Editing a minibinder against the DNA polymerase V autoproteolytic subunit

The target is the translesion error-prone DNA polymerase V autoproteolytic subunit from Bacteroidota.

Target sequence: MNPLIFRRSENSFEFYRFDPHTPLQKIPMYLHTVQAGFPSPAEDYIEVAIDLNKFLVDRPSSTFYVRVKGLSMINAGIMDNALLVIDRSEKPKDGKIVLAVVNGEFTVKTIQKINGETYLMPANEAFKPIKVEPEMQFIVWGVVKYIINEA

Starting binder: DFKLFEDVLYEIMMYFWDNGFNGVRISTYYDEDGILHARLSAAREDDNGEPVNITAYVSKKEVAEAEKASGTATVKLDVNGEERVLEVDLRKLQ

Backbone model:
């Protein structure tokens, strides 16, 4: 692999608003596992109707979606072209996956805090951790709440 | 100040969203003088189904200069090739 080519094309980002005016679409969710490739009788399950917008979004005013292209977080379940649900109001605690800007560049990484130091950890061995130094630009835009991969 | 610049980018993105644009792309680059720039772009259709493309341009230097001077940053917009201006009140961001 040529490092110069792949390192210059790590990620791209498209930012989408949560639309609070979307009509409710409640869809059944079954609470029990189906066995042996055949459906279980419906009367043995408690059915709950959910609207995915309400299920995924706790704080509509601080939530947005980001389409991500790139492989740096693939071992954390973020596939190329994943859609991320981001909450801008949530505190970026140790172990959280965040959308951040580092020295002018958007990135998605896991925050790791060790002995008062902050590290941005990729979930791919081909990418190196970033130690956050005092002179660096480092701004968290939000915490990743959900990862939606297309099948 | 990177924080203020980032807040301006978020305000521009909200402006795009408020005007019916979605899927906002944000890219940044450093020019030959080492000045950080951002370009935001999106597209939608108007009520007649005709394409509307919007692009915003802003630099970290322009935001810093506006903070020291008027407290209002002027963001250059291009809407289907027509140049326009968006004013961002920096005092609301501080």
């Amino acid at each position: 692999m040529n490092p110069l080519i792949f390192r210059r094309s790590e990620n791209s980002f498209e930012f989408y608003r949560f639309d609070p005016h979307t009509p409710l679409q409640k869809i059944p969710m079954y609470l029990h596992t189906v066995q042996a490739g055949f459906p279980s009788p419906a009367e043995d399950y408690i059915e709950v109707a959910i609207d995915l917008n309400k299920f995924l979004v706790d704080r509509p005013s601080s939530t947005f979606y980001v389409r991500v292209k790139g492989l740096s977080m693939i071992n954390a379940g973020i596939m190329d072209n994943a859609l991320l649900v981001i909450d801008r109001s949530e505190k970026p605690k140790d172990g959280k996956i965040v959308l951040a800007v580092v020295n002018g560049e958007f990135t998605v990484k896991t925050i790791q805090k060790i002995n008062g130091e902050t590290y941005l950890m990729p979930a791919n061995e081909a990418f190196k951790p970033i130690k956050v130094e005092p002179e660096m630009q480092f701004i968290v835009w939000g915490v990743v709440k959900y990862i939606i991969n297309e099948a | 100040d990177f924080k203020l610049f980032e807040d301006v980018l978020y305000e521009i993105m909200m402006y795009f969203w408020d005007n019916g644009f979605n899927g906002v792309r944000i890219s940044t680059y450093y020019d030959e003088d080492g000045i950080l720039h951002a370009r935001l772009s999106a597209a939608r259709e108007d009520d007649n189904g005709e394409p509307v493309n919007i692009t915003a341009y802003v630099s970290k230097k322009e935001v810093a200069e506006a903070e020291k001077a008027s407290g209002t940053a002027t963001v250059k917009l291009d809407v289907n090739g027509e140049e326009r201006v968006l004013e961002v009140d920096l005092r609301k961001l501080q």

All structures and binding changes here are computed predictions, and none has been checked by experiment.

Candidate 1 applies Asp1Ser + Tyr29Arg to the starting binder, the initial parent. Neither Asp1, at the terminus, nor Tyr29, on the first strand, has a steady target contact. Predicted binding is improved, and this becomes the parent. Arg29 now lies against target Phe6, as do binder Ser27, His37 and Tyr57, while Ser1 stays free. That new patch may explain the gain, though neither edit is tested alone.

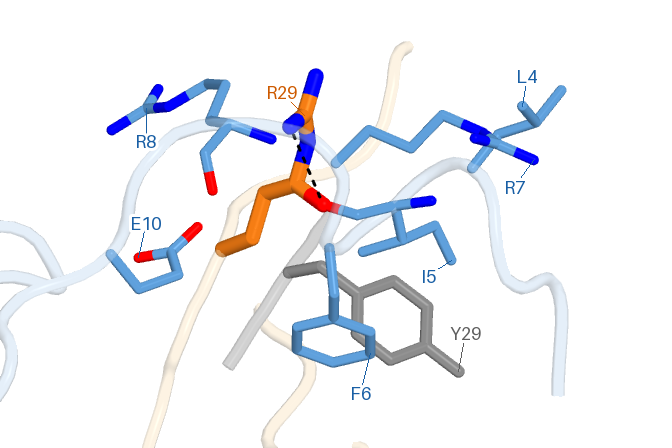
Tyr29Arg near target Phe6 and Arg8, with the old side chain gray, the new one orange and target residues blue. In every panel, a dashed line is a polar contact in that particular model; the description keeps to bonds found in a majority of the models.

Candidate 2 is Tyr10Phe + Arg25Tyr. Tyr10, on the first helix, touches target Phe64, Arg88 and Trp141, and strand residue Arg25 forms a salt bridge with target Glu14. The pair comes out behind in the prediction. Phe10 keeps the same neighbors, while Tyr25 hydrogen-bonds to target Glu14 and reaches target Arg8. Losing the charge pair is a plausible cost.

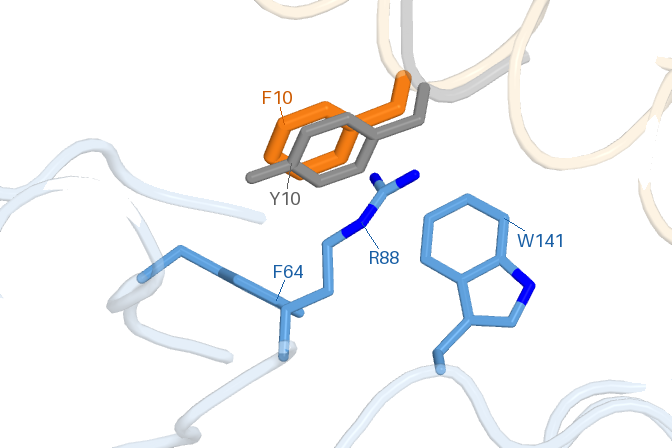
Tyr10Phe among target Phe64, Arg88 and Trp141.

Candidate 3 is Trp17Phe + Arg29Tyr. Helix residue Trp17 contacts target Phe15, Tyr16, Arg17 and Phe64, and Arg29 rests on target Phe6. The calculation favors this candidate, making it the parent. Phe17 stays against target residues 15 to 17, giving up Phe64 and a hydrogen bond to the Phe15 backbone. The restored Tyr29 meets target Glu10. The binder shifts, bringing its Phe2 onto target Val101 and Gly104, so the smaller ring at 17 may let the helix settle better.

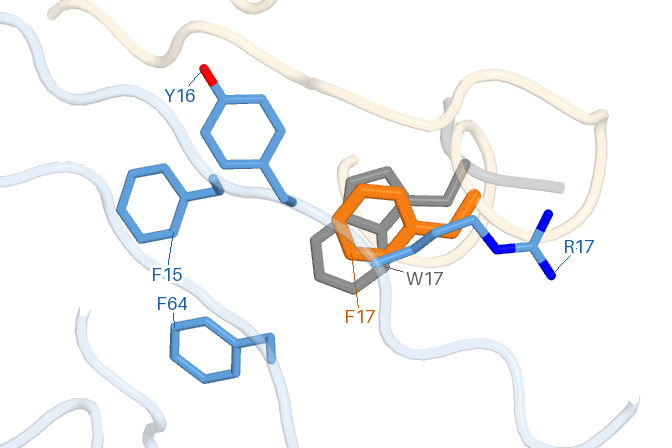
Trp17Phe beside target Phe15, Tyr16, Arg17 and Phe64.

Candidate 4 is Asn22Gln + Lys60Ser. Loop residue Asn22 shares a backbone hydrogen bond with target Arg17, and Lys60, on the second helix, bonds to target Gln137. Predicted affinity decreases sharply. Both bonds disappear, and binder Lys3 moves close to target Arg88, where the like charges may repel.

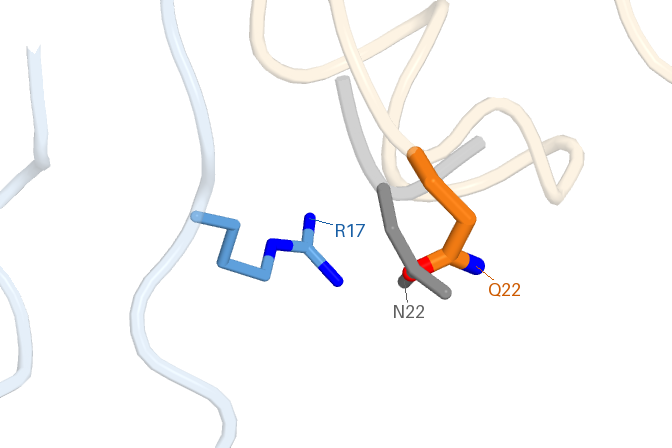
Asn22Gln next to target Arg17.

Candidate 5 is Ser27Gln + Leu36Phe. On the first strand, Ser27 hydrogen-bonds to target Glu10 and Ser12; on the second, Leu36 touches target Gly104. These edits are expected to hurt considerably. Gln27 touches target Ser12 but makes neither bond, and Phe36 stays on target Gly104. The bulkier side chains may disturb a close fit.

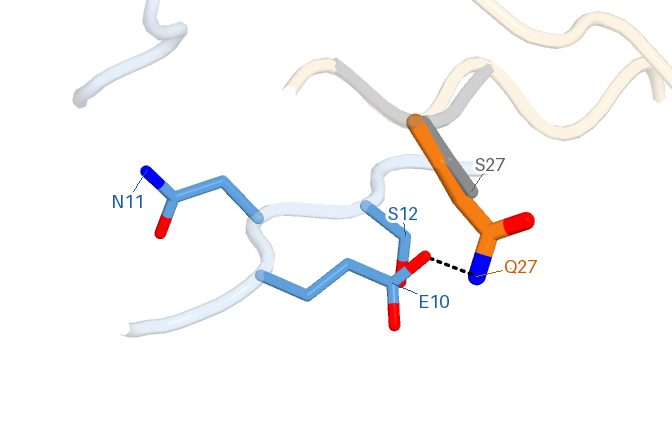
Ser27Gln alongside target Glu10, Asn11 and Ser12.

Candidate 6 is Tyr30Trp + Glu32Asp. Strand residue Tyr30 touches target Arg8 and bonds to the backbone of target Asn103, while loop residue Glu32 has no lasting contact. Predicted binding is reduced. Trp30 keeps the bond but leaves target Arg8, and binder Asn22 and Lys60 lose their bonds to the target. The larger ring seems to offer nothing in return.

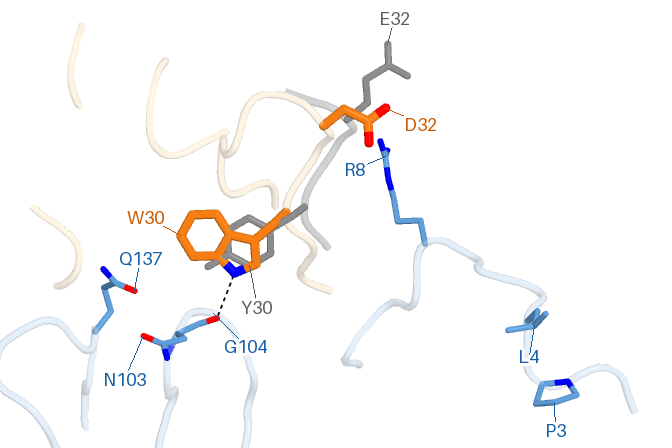
Tyr30Trp + Glu32Asp, shown with target Arg8, Asn103 and Gln137.

Candidate 7 is Phe17Thr + Thr28Asn. Phe17 covers target Phe15, Tyr16 and Arg17, and strand residue Thr28 bonds to the backbones of target Asn11 and Gly104. The calculation strongly disfavors the pair. Thr17 retains only target Arg17, and Asn28 loses the pairing with target Asn11. Both lost aromatic packing and weaker strand pairing could contribute.

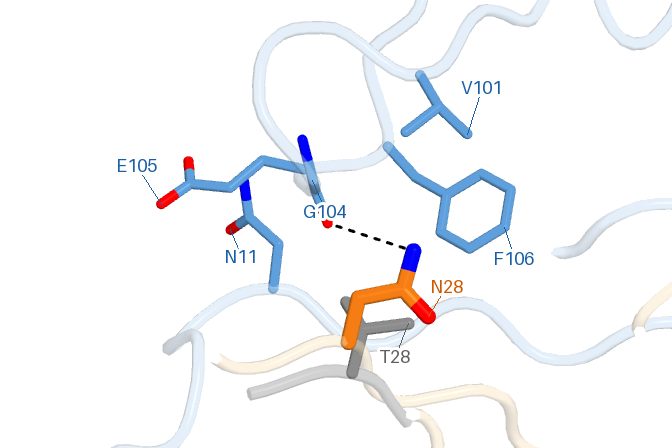
Thr28Asn near target Asn11, Gly104 and Phe106.

Candidate 8 is Phe2Thr + Phe21Leu. Phe2, at the start of the first helix, sits against target Val101, Gly104, Gln137 and Ile139, whereas loop residue Phe21 only grazes target Arg17. The candidate comes out far behind in the prediction. Thr2 reaches only target Ile139, and Leu21 has no stable partner. Threonine is probably too small to cover the ring's patch.

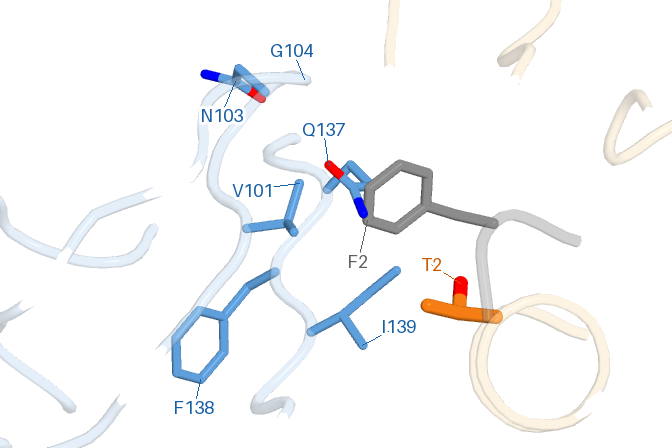
Phe2Thr with target Val101, Gly104, Gln137 and Ile139.

Candidate 9 is Glu6Met + Tyr30Arg. Helix residue Glu6 lies against target Val101 and Ile139 and hydrogen-bonds to target Trp141, while Tyr30 contacts target Arg8 and Asn103. Predicted affinity increases, and both edits pass into the new parent. Met6 nestles among target Val101, Phe106, Ile139 and Trp141, a hydrophobic site that likely suits it better than a carboxylate, which is costly to strip of water. Arg30 keeps the bond to target Asn103 and adds one to target Gln137, so it may share the credit.

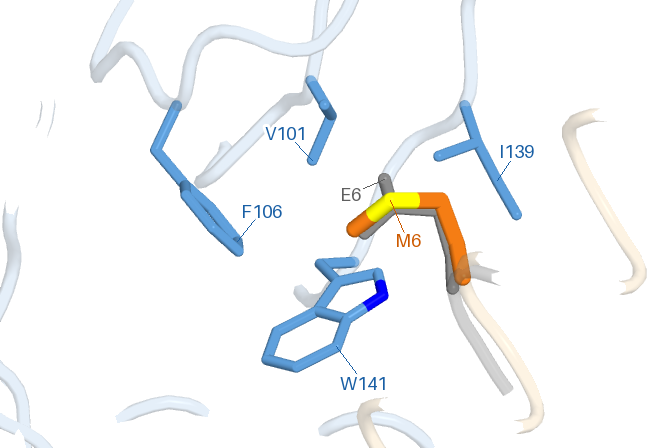
Glu6Met among target Val101, Phe106, Ile139 and Trp141.

Candidate 10 is Asn22Asp + Asn48Asp, both in loops. Asn22 has its backbone bond to target Arg17, and Asn48 makes no regular contact. Predicted binding is essentially unchanged, so the parent stays. Asp22 only brushes the target and Asp48 remains free, suggesting that the bond is dispensable and that its loss alone does not explain candidate 4.

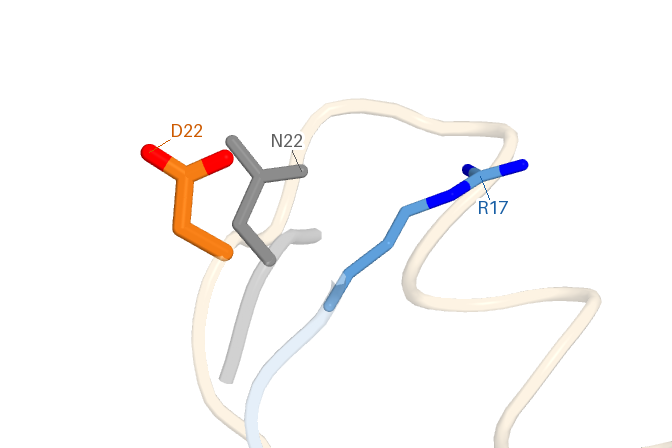
Asn22Asp beside target Arg17.

Candidate 11 is Phe17Gln + Val24Tyr. Phe17 rests on target residues 15 to 17, and strand residue Val24 pairs with the backbone of target Phe15. Predicted binding is greatly reduced. Gln17 touches only target Arg17. Tyr24 keeps the pairing and leans on target Phe15, but apparently cannot replace the ring at 17.

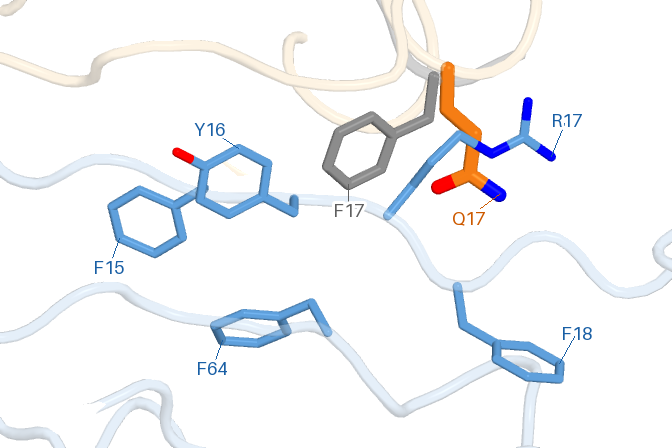
Phe17Gln near target Phe15, Tyr16 and Arg17.

Candidate 12 is Asn22Asp + Gly34Asp. Asn22 bonds to target Arg17, while Gly34, on the second strand, has no steady partner on the target. The prediction puts it about level with the parent, which is retained. Again the backbone bond goes with little apparent cost, and Asp34 gains no contact.

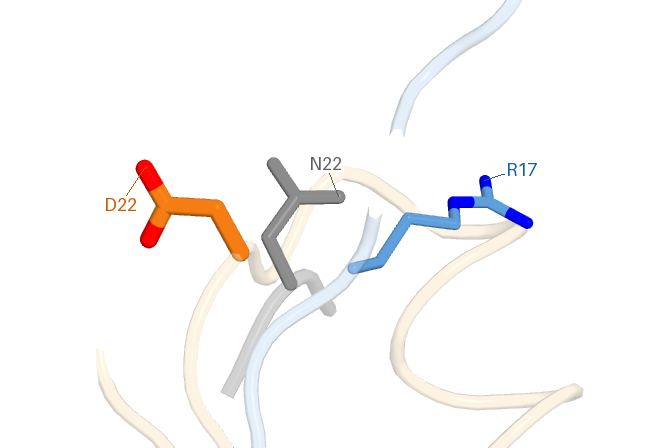
Asn22Asp and target Arg17.

Candidate 13 is Phe17Ser + Asn22Lys. Both original residues bond to target Arg17, and Phe17 also meets target Phe15 and Tyr16. The combination is heavily disfavored by the calculation. Ser17 loses both aromatic neighbors, and Lys22 merely skims the surface. Since position 22 tolerates aspartate, the missing ring is the likelier cause, though lysine's charge could also matter.

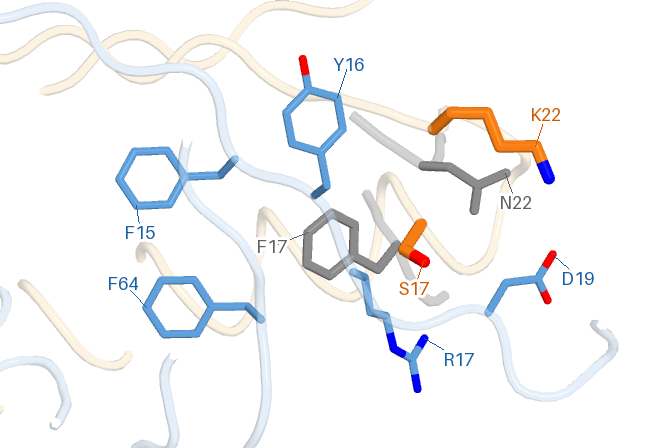
Phe17Ser + Asn22Lys with target Phe15, Tyr16, Arg17 and Asp19.

Candidate 14 is Phe17Tyr + Val24Gln. Both original residues engage target Phe15, Phe17 by packing and Val24 through its backbone. Predicted affinity decreases steeply. Tyr17 bonds to the backbones of target Phe15 and Tyr16 but no longer packs against the former, while Gln24 keeps the pairing. Satisfying the hydroxyl may displace the ring, or glutamine may support the strand less well than valine.

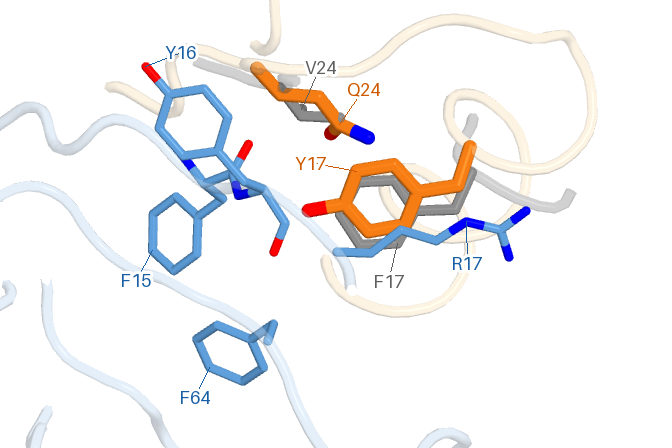
Phe17Tyr + Val24Gln near target Phe15, Tyr16, Arg17 and Phe64.

Candidate 15 is Met13Ser + Val24Lys. Helix residue Met13 lies among target Phe15, Phe64 and Trp141, and Val24 pairs with target Phe15. The edits are expected to hurt badly. Lys24 keeps the pairing, but Ser13 loses contact with all three rings, and binder Tyr10 and Phe17 each lose some packing. Serine probably leaves a gap in the hydrophobic center.

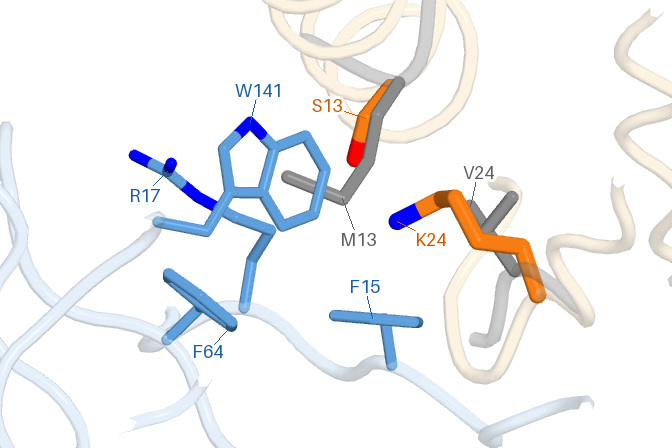
Met13Ser + Val24Lys with target Phe15, Phe64 and Trp141.

Candidate 16 is Gly23Phe + Thr28Tyr, both on the first strand. Gly23 lightly brushes target Phe15 and Tyr16, and Thr28 bonds to target Asn11 and Gly104. This one falls far behind in the prediction. Phe23 meets target Tyr16 and Tyr28 reaches target Phe106, but hydrogen bonds to target Ser12, Asn103 and Gly104 vanish. The added rings may crowd the strand.

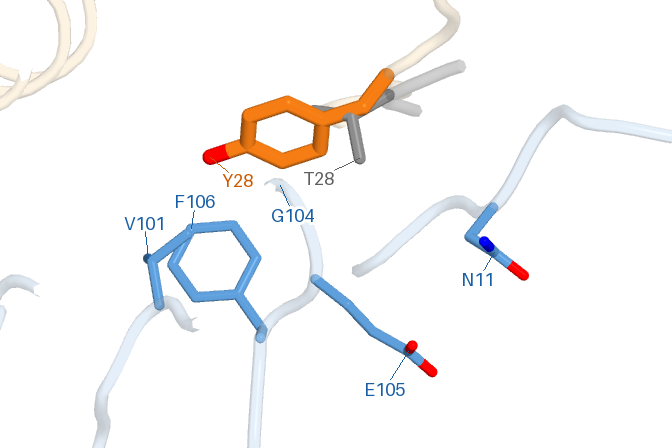
Thr28Tyr beside target Asn11, Gly104 and Phe106.

Candidate 17 is Phe2Ser + Glu45Lys. Phe2 spans target Val101, Gly104 and residues 137 to 139, while Glu45, on the second strand, has no consistent contact. The calculation disfavors the pair. Ser2 holds only target Gln137, with a hydrogen bond, and Lys45 stays free. A polar bond seems a poor substitute for broad nonpolar packing.

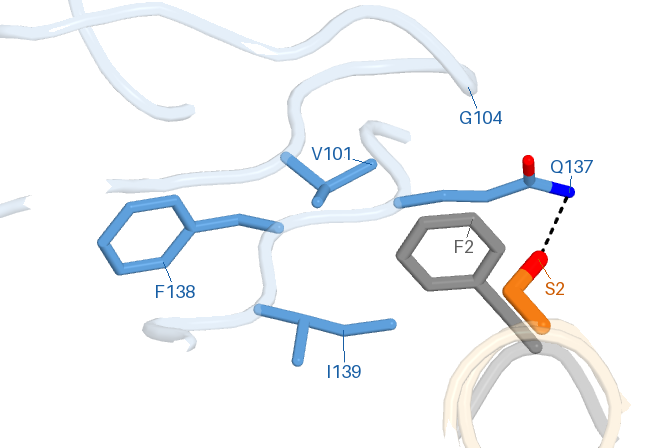
Phe2Ser near target Val101, Gln137, Phe138 and Ile139.

Candidate 18 is Tyr10Phe + Phe17Glu. Tyr10 touches target Phe64, Arg88 and Trp141, and Phe17 covers target residues 15 to 17. Predicted binding is much reduced. Phe10 keeps its neighbors, while Glu17 forms a salt bridge with target Arg17 but leaves target Phe15 and Tyr16. The charge pair apparently cannot repay the lost packing, and removing the hydroxyl at 10 may add to the cost.

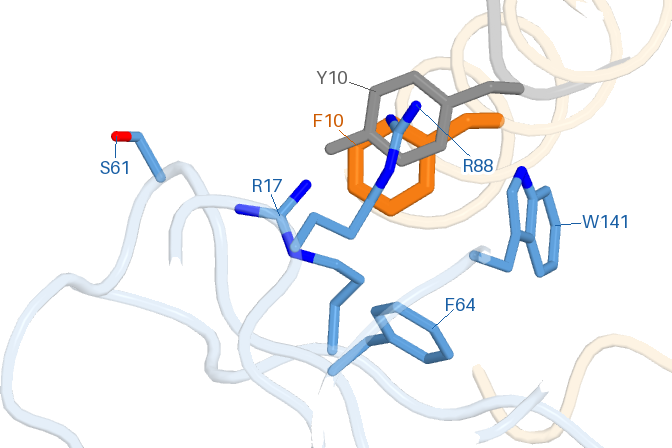
Tyr10Phe with target Ser61, Phe64, Arg88 and Trp141.

The best design overall is candidate 9, which carries Asp1Ser + Glu6Met + Trp17Phe + Tyr30Arg and comes out far ahead of the start in the prediction, with a confidently modelled interface.

Final sequence: SFKLFMDVLYEIMMYFFDNGFNGVRISTYRDEDGILHARLSAAREDDNGEPVNITAYVSKKEVAEAEKASGTATVKLDVNGEERVLEVDLRKLQ

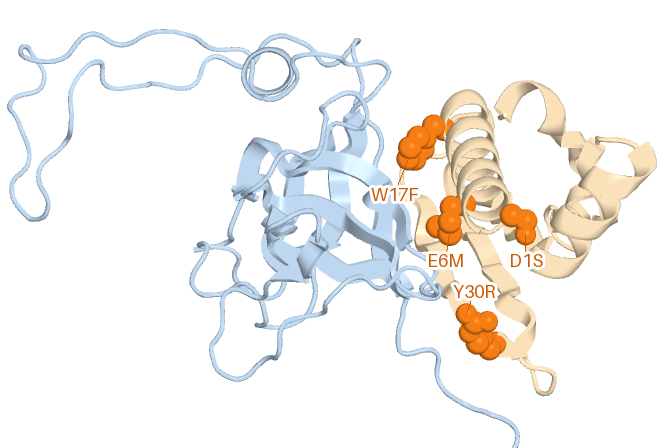
The final complex, with the target pale blue, the binder pale orange and side chains that differ from the start as orange spheres.

Because edits come in pairs, preferences at single positions remain inferences. The predictions favor a binder helix with a largely hydrophobic face: Phe2 and Met6 over target Val101 and Ile139, Tyr10 and Met13 against target Phe64 and Trp141, and phenylalanine at 17 against target Phe15 and Tyr16. Beside it, they favor a strand whose residues 24, 26 and 28 pair with the backbones of target Phe15, Phe13 and Asn11. That strand does best with valine at 24, isoleucine at 26, small hydroxyl side chains at 27 and 28, and arginines at 25 and 30 reaching target Glu14 and Gln137.

Aspartate appears tolerated at binder positions 22, 34 and 48. The calculations argue against small or polar replacements at 2, 13 and 17, even when they add a hydrogen bond or salt bridge, and against extra bulk at 23, 24, 27 and 28.